# Designing a nanobody against a bacterial plasmid stabilization protein

Target, a bacterial plasmid stabilization system protein: MKINIRSSAIKDLKRIDKVNREKIHQKILLLKKFPNTSNIKKLTNFEPAYRLRAGCYRILFDVDGDVIEIGRILHRKNSY

Starting nanobody, numbered sequentially along the chain: QVQLQESGGGLVQAGGSLRLSCAASGTISDIYRMGWYRQAPGKEREFVATIKRFGGTRYADSVKGRFTISRDNAKNTVYLQMNSLKPEDTAVYYCAVDDDFRVRRRGEFDYWGQGTQVTVSS

Backbone model:
Amino acid sequence: MKINIRSSAIKDLKRIDKVNREKIHQKILLLKKFPNTSNIKKLTNFEPAYRLRAGCYRILFDVDGDVIEIGRILHRKNSY
Amino acid sequence: QVQLQESGGGLVQAGGSLRLSCAASGTISDIYRMGWYRQAPGKEREFVATIKRFGGTRYADSVKGRFTISRDNAKNTVYLQMNSLKPEDTAVYYCAVDDDFRVRRRGEFDYWGQGTQVTVSS
Repeated sequence: MKINIRSSAIKDLKRIDKVNREKIHQKILLLKKFPNTSNIKKLTNFEPAYRLRAGCYRILFDVDGDVIEIGRILHRKNSY
Repeated sequence: QVQLQESGGGLVQAGGSLRLSCAASGTISDIYRMGWYRQAPGKEREFVATIKRFGGTRYADSVKGRFTISRDNAKNTVYLQMNSLKPEDTAVYYCAVDDDFRVRRRGEFDYWGQGTQVTVSS
């Protein structure tokens, strides 16, 4: 799987501290093995359909052919 | 803000073809998904097809094999090639676009076109 990080996710990352940014980046790299990646939840009848848990953060992504598109990185408290 | 301009509707005989186009303009970053919906008189609006930025497509069962959705990312334009048209395809066809990455139900889009009439005579 190829990974594309949207500008919206890049903006989200800039507002996150260095320690958590590093943890999130490592979690994103695991998506190269999708669907063989743990901590993924799929939301039925929604788009984007997927979220990946990374500590107190949720990574919102979608699958578009062979591309994983990372669109948002939200704190668990702010993701609802 | 995003503005949508639809074209290509009209009157056609059964078995014929039409190609719809919809161009998105305005304040646009990277358009996430684009799609086509239709509404016949007295019926609810129904899903026709969607396409994502990297070519992932989805179609309603009633149009599979007859309709083809495509997009030109450089022009921010989505197309619907409609072949083997039937009277049942008669409807107003609406273009729909999301330009950001917010979680929505599949049928919920931020931007909708004005619609273009497609009429298929027997």

All structures and outcomes here are model predictions, untested by experiment.

## D30N, G56T, F101M, V103L

Binder D30 and G56 made backbone hydrogen bonds to target R6 and D64, respectively. Binder F101 lay across target R6, P48, L60, F61, D62, E69 and G71, and V103 against F46 and P48.

There was reason to expect stronger binding, and this mutant became the working design. N30 kept its bond, and M101 kept every neighbor but L60. T56 added hydrogen bonds to target D64 and the G65 backbone, while L103 traded P48 for L43 and Y80. The added hydroxyl and longer hydrophobic reach may both have helped.

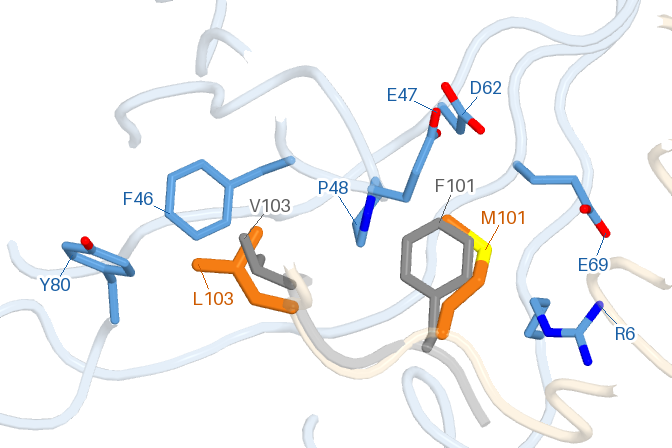
F101M and V103L near target R6, F46, P48 and Y80, with old side chains gray, new ones orange and target residues blue. Dashes in these pictures mark polar contacts in a single prediction; only those that persist from model to model count as bonds in the text.

## N30W, M101H, R104F, R106T

Binder N30 bonded to target R6, and M101 covered the patch around P48 and G71. Binder R104 and R106 paired backbones with target E47 and N45, and R106 also formed a salt bridge with E47.

This form was predicted to grip far less tightly and was dropped. No reliable pose emerged, leaving the cause uncertain.

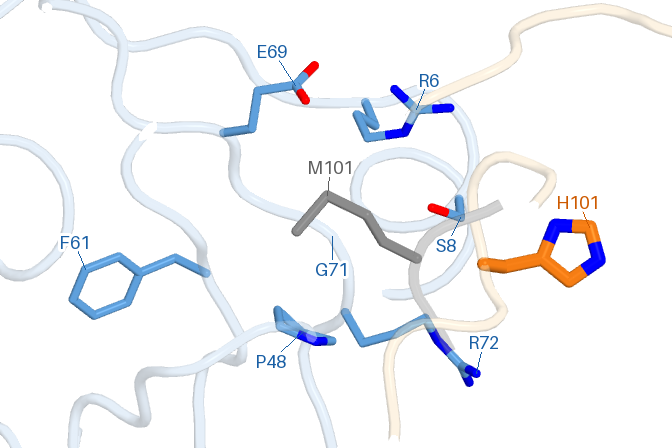
M101H, laid onto the earlier pose, near target R6, P48 and G71.

## I31P, T56S, D99L, L103F

Binder I31 grazed target R6, which D99 held by a backbone hydrogen bond. Binder T56 engaged target D64 and G65, and L103 met L43, F46 and Y80.

Scoring suggested much poorer binding, so the working design stayed. S56 and L99 preserved their contacts, and F103 added target L60. Binder P31 and N30 lost hold of R6, though such modest changes hardly explained the decline.

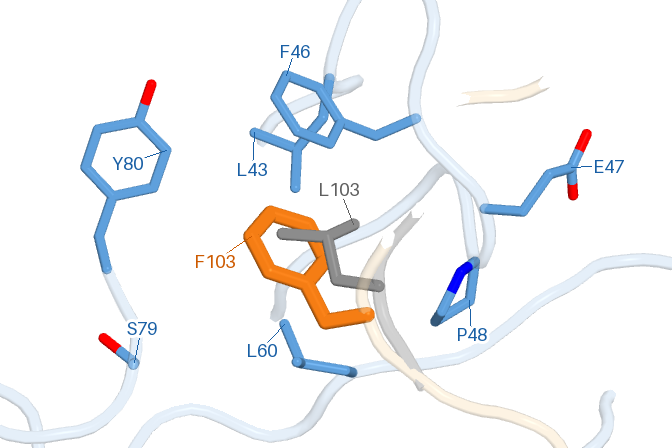
L103F among target L43, F46, L60 and Y80.

## R33Q, R102Y, R105F

Binder R33 rested against target E47, R102 brushed E47, P48 and R72, and R105 leaned on F46.

Predicted binding dropped, and the mutant was set aside. Q33 hydrogen-bonded to target E47 and F105 added N45, but binder K52 lost its salt bridge to E47. Removing three positive charges near an acidic surface may have outweighed the gains.

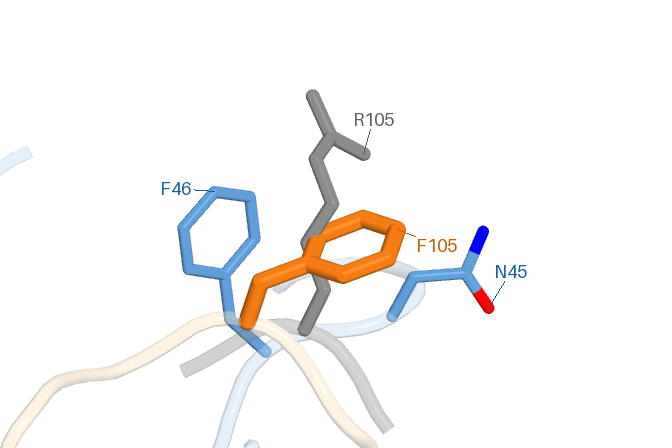
R105F beside target N45 and F46.

## F54Y, M101A, R102H

Binder F54 lay against target D64, V67 and E69. M101 covered its broad patch, which R102 only skirted.

The working design remained the better predicted binder. Y54 and H102 kept their predecessors' contacts, but A101 reached only target G71. A lone methyl group probably left that surface underfilled.

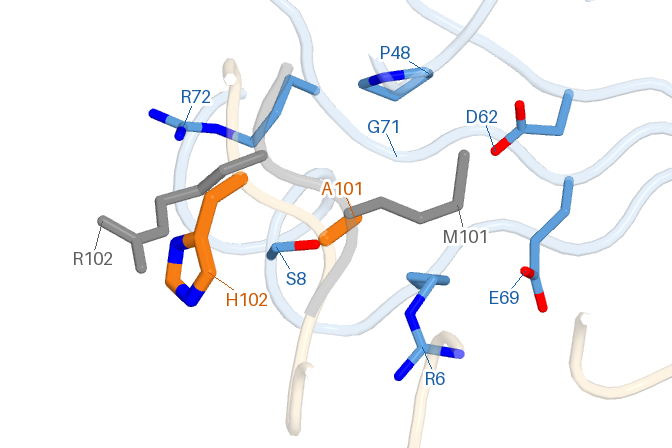
M101A and R102H near target P48, G71 and R72.

## Y32L, T56I, L103A

Binder Y32 hydrogen-bonded to target E47 and D62, and T56 to D64 and G65. Binder L103 sat against target L43, F46 and Y80.

Far weaker binding was expected, and the mutant was discarded. It could not be placed with confidence, but losing two bonding hydroxyls and a hydrophobic anchor was a plausible cause.

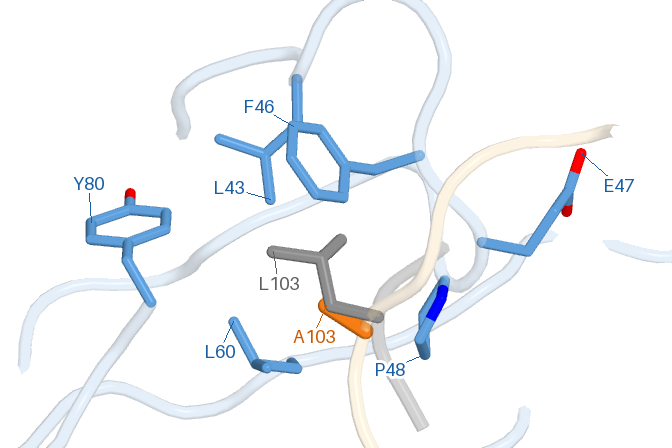
L103A near target L43, F46 and Y80.

## F54K, M101Q, R104L

Binder F54 covered target D64, V67 and E69, M101 spanned the P48 patch, and R104 paired backbones with E47.

In the model, this form held the target much less tightly and was not kept. Its pose was uncertain too. Putting polar groups at two hydrophobic contact positions may have been costly.

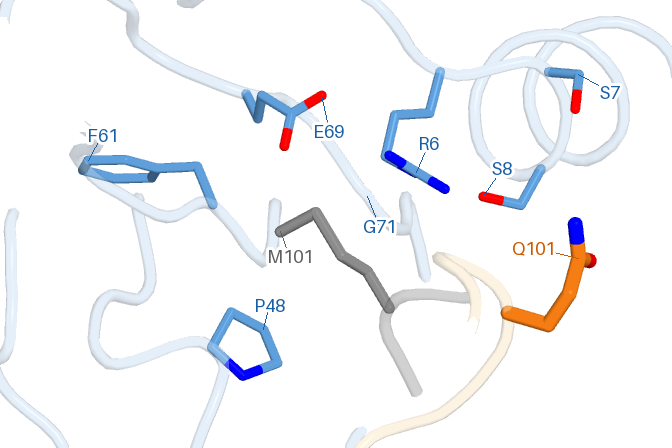
M101Q, overlaid on the earlier pose, near target R6, P48 and G71.

## R33L, R53Y, F54L, R102K

Binder R33 touched target E47, and R102 lay loosely near R72. Binder R53 formed a salt bridge with target E69 and a backbone bond to D64, while F54 covered D64, V67 and E69.

The calculation suggested far poorer binding, leaving the working design unchanged. L33 and K102 made only glancing contacts, Y53 lost both bonds, and L54 no longer reached target E69. Releasing that acid from both positions probably hurt.

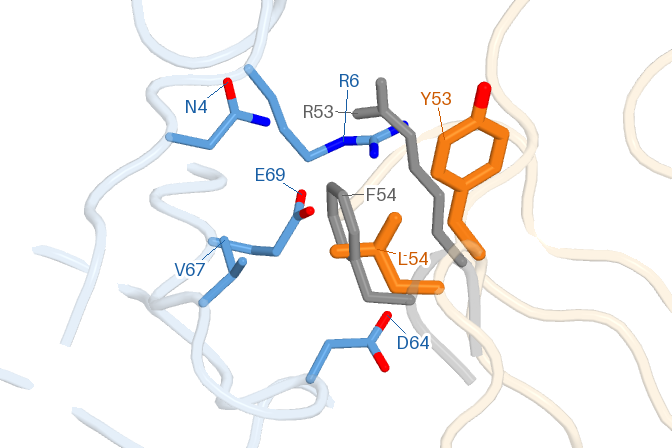
F54L and R53Y near target D64, V67 and E69.

## I28V, D99P, R102H

Binder I28 had no lasting target contact, D99 made a backbone bond to target R6, and R102 brushed E47, P48 and R72.

Predicted binding rose, and this became the working design. V28 stayed off the interface, P99 retained the bond, and H102 hydrogen-bonded to target R72. Histidine may suit that positive neighbor, and proline may have stiffened CDR3. The earlier R102H mutant had lacked this bond, so context apparently mattered.

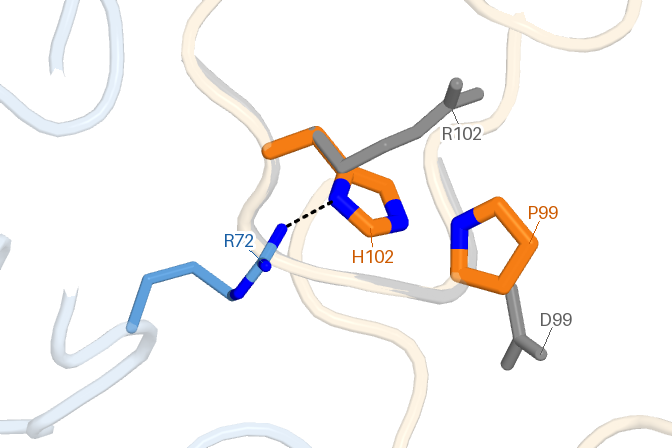
R102H and D99P, with target R72.

## I31P, R33L, G55K

Binder I31 grazed target R6, R33 rested on E47, and G55 made a backbone bond to D64.

The working design was still the better predicted binder and was retained. P31, L33 and K55 only skimmed those same partners, so two interactions had faded without replacement, a possible cause.

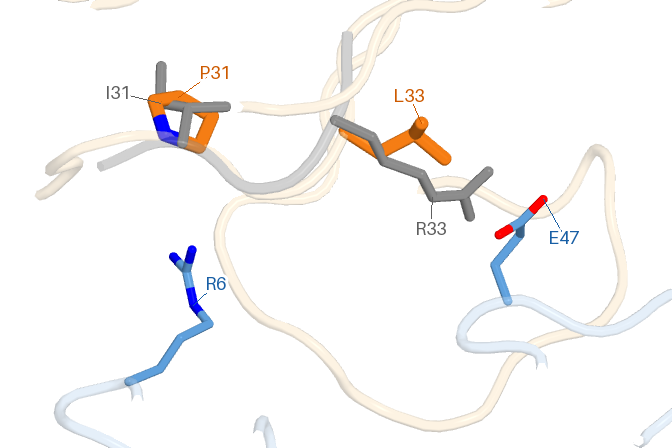
R33L and I31P near target R6 and E47.

## T56G, H102G, L103V

Binder T56 bonded to target D64 and G65, H102 bonded to R72, and L103 touched F46 and Y80.

There was reason to expect weaker binding, so the mutant was dropped. G56 kept only its backbone bond to D64, G102 lost the R72 bond, and V103 exchanged F46 for L60. The missing side-chain hydrogen bonds probably contributed.

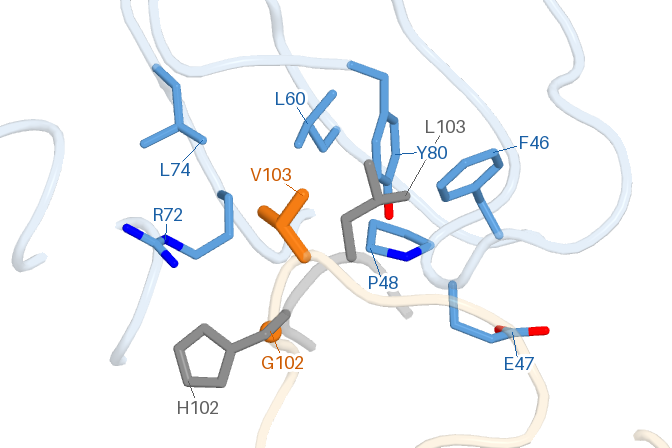
L103V and H102G near target F46, L60, R72 and Y80.

## M101F, H102G, L103V

Binder M101 lay across target R6, P48, D62, E69 and G71. H102 held target R72, and L103 met F46 and Y80.

This form was predicted to grip far less tightly and was also dropped. F101 added target F61, but G102 and V103 again gave up R72 and F46. The rigid ring may have fitted this loop less well than flexible methionine, though contacts did not explain the size of the loss.

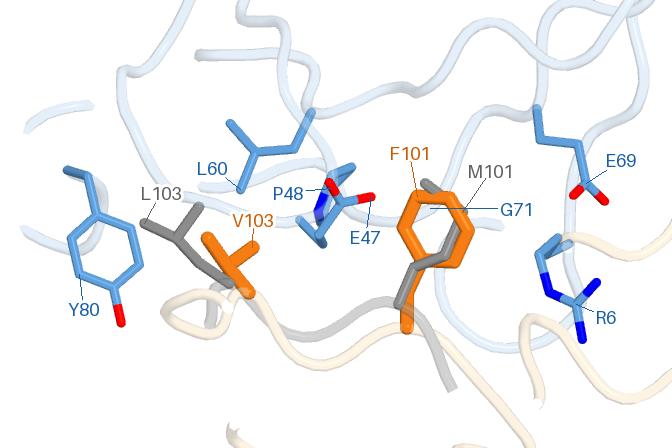
M101F and L103V near target P48, L60, G71 and Y80.

## I31V, R53H, F54L

Binder I31 grazed target R6, R53 formed its salt bridge with E69, and F54 covered D64, V67 and E69.

Scoring suggested much poorer binding, and nothing was carried forward. V31 left the interface, and H53 replaced the salt bridge with hydrogen bonds to target R6 and E69. L54 lost E69, both positions lost their D64 backbone bonds, and binder T56 lost G65. CDR2 appeared to have loosened as a whole.

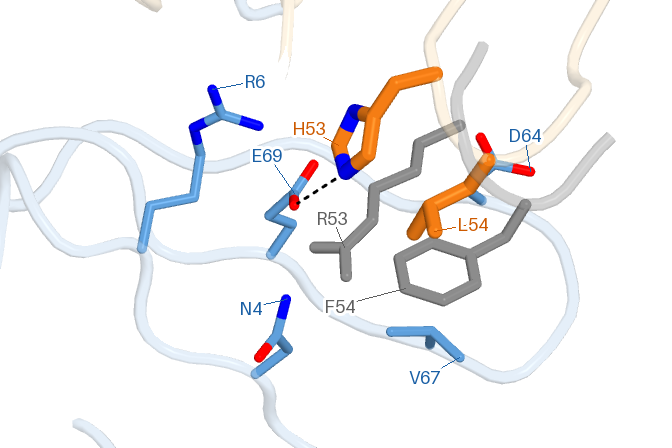
F54L and R53H near target R6, D64 and E69.

## I31P, R33L, G55K, D98N

Binder I31, R33 and G55 met target R6, E47 and D64, respectively, while D98 had no persistent target contact.

Computed binding rose, and all four mutations entered the working design. None of the new residues made a firm contact, but binder Y32 gained target P48, F54 gained N4, and L103 gained L43.

The first three mutations had fared worse on their own, so D98N made the difference in this background. Removing its negative charge may have reshaped CDR3 or eased repulsion from the target's acids.

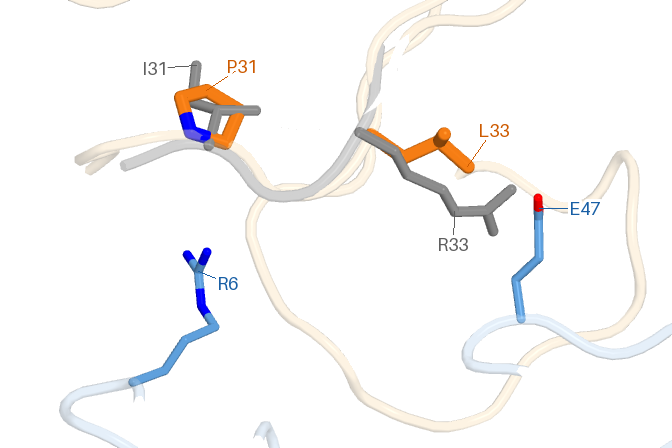
R33L and I31P near target R6 and E47.

## L33R, M101A, L103V, R105P

Binder L33 skimmed target E47, and M101 covered its broad patch. L103 met target L43, F46, P48 and Y80, and R105 leaned on F46.

The working design was predicted to be much the better binder and stayed. R33 formed salt bridges with target E47 and D62, P105 kept F46, and V103 swapped L43 for L60. A101 again touched only G71, a loss the new bridges apparently could not offset.

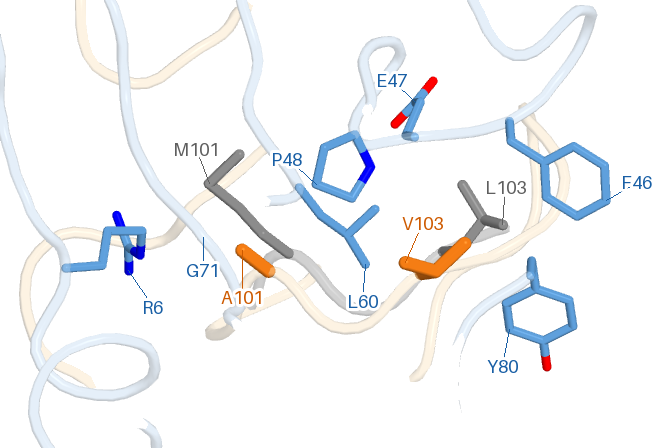
M101A and L103V near target F46, P48, L60 and G71.

## N30K, Y32D, L33I, F54K

Binder N30 bonded to target R6, Y32 engaged P48 and D62, and L33 skimmed E47. Binder F54 covered target N4, D64, V67 and E69.

Far weaker binding was expected, and the mutant was discarded. K30 kept its backbone bond, but D32 only grazed R6, I33 lost contact, and K54 retained just D64. Binder R53 also lost its salt bridge. Removing two aromatic rings and placing an acid near target D62 probably contributed.

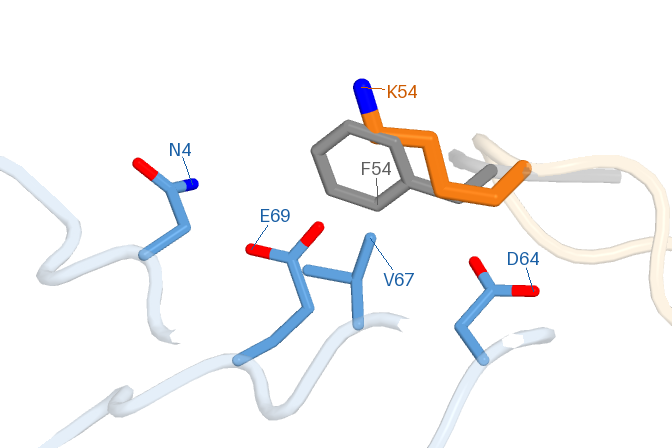
F54K near target N4, D64, V67 and E69.

## What the target wants from a binder

The best design came from the I31P, R33L, G55K, D98N mutant, with a confidently modelled interface and far better predicted binding than the start.

Final nanobody: QVQLQESGGGLVQAGGSLRLSCAASGTVSNPYLMGWYRQAPGKEREFVATIKRFKTTRYADSVKGRFTISRDNAKNTVYLQMNSLKPEDTAVYYCAVNPDMHLRRRGEFDYWGQGTQVTVSS

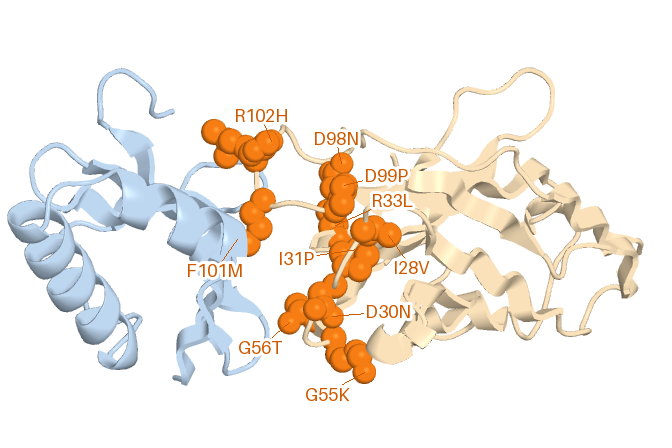
The final complex, with the target pale blue, the binder pale orange and side chains that differ from the start as orange spheres.

Most mutations came in groups, so individual preferences remain inferences. In binder CDR3, the predictions favor a long hydrophobic side chain, M101, across target R6, P48 and G71, and L103 against L43, F46 and Y80. They also favor H102 bonding to target R72 and neutral N98 behind the interface. Binder R104 and R106 pair backbones with target E47 and N45.

The target's acids appear to want hydrogen-bond donors and positive charges: binder Y32 and K52 for D62, R53 for E69, and T56 for D64. An aromatic ring at binder 54 covers target V67 and E69.

The predictions discourage small or polar residues at binder 101, shortening L103, putting leucine or lysine at 54, and replacing Y32 or R53. New contacts elsewhere did not make up for those changes.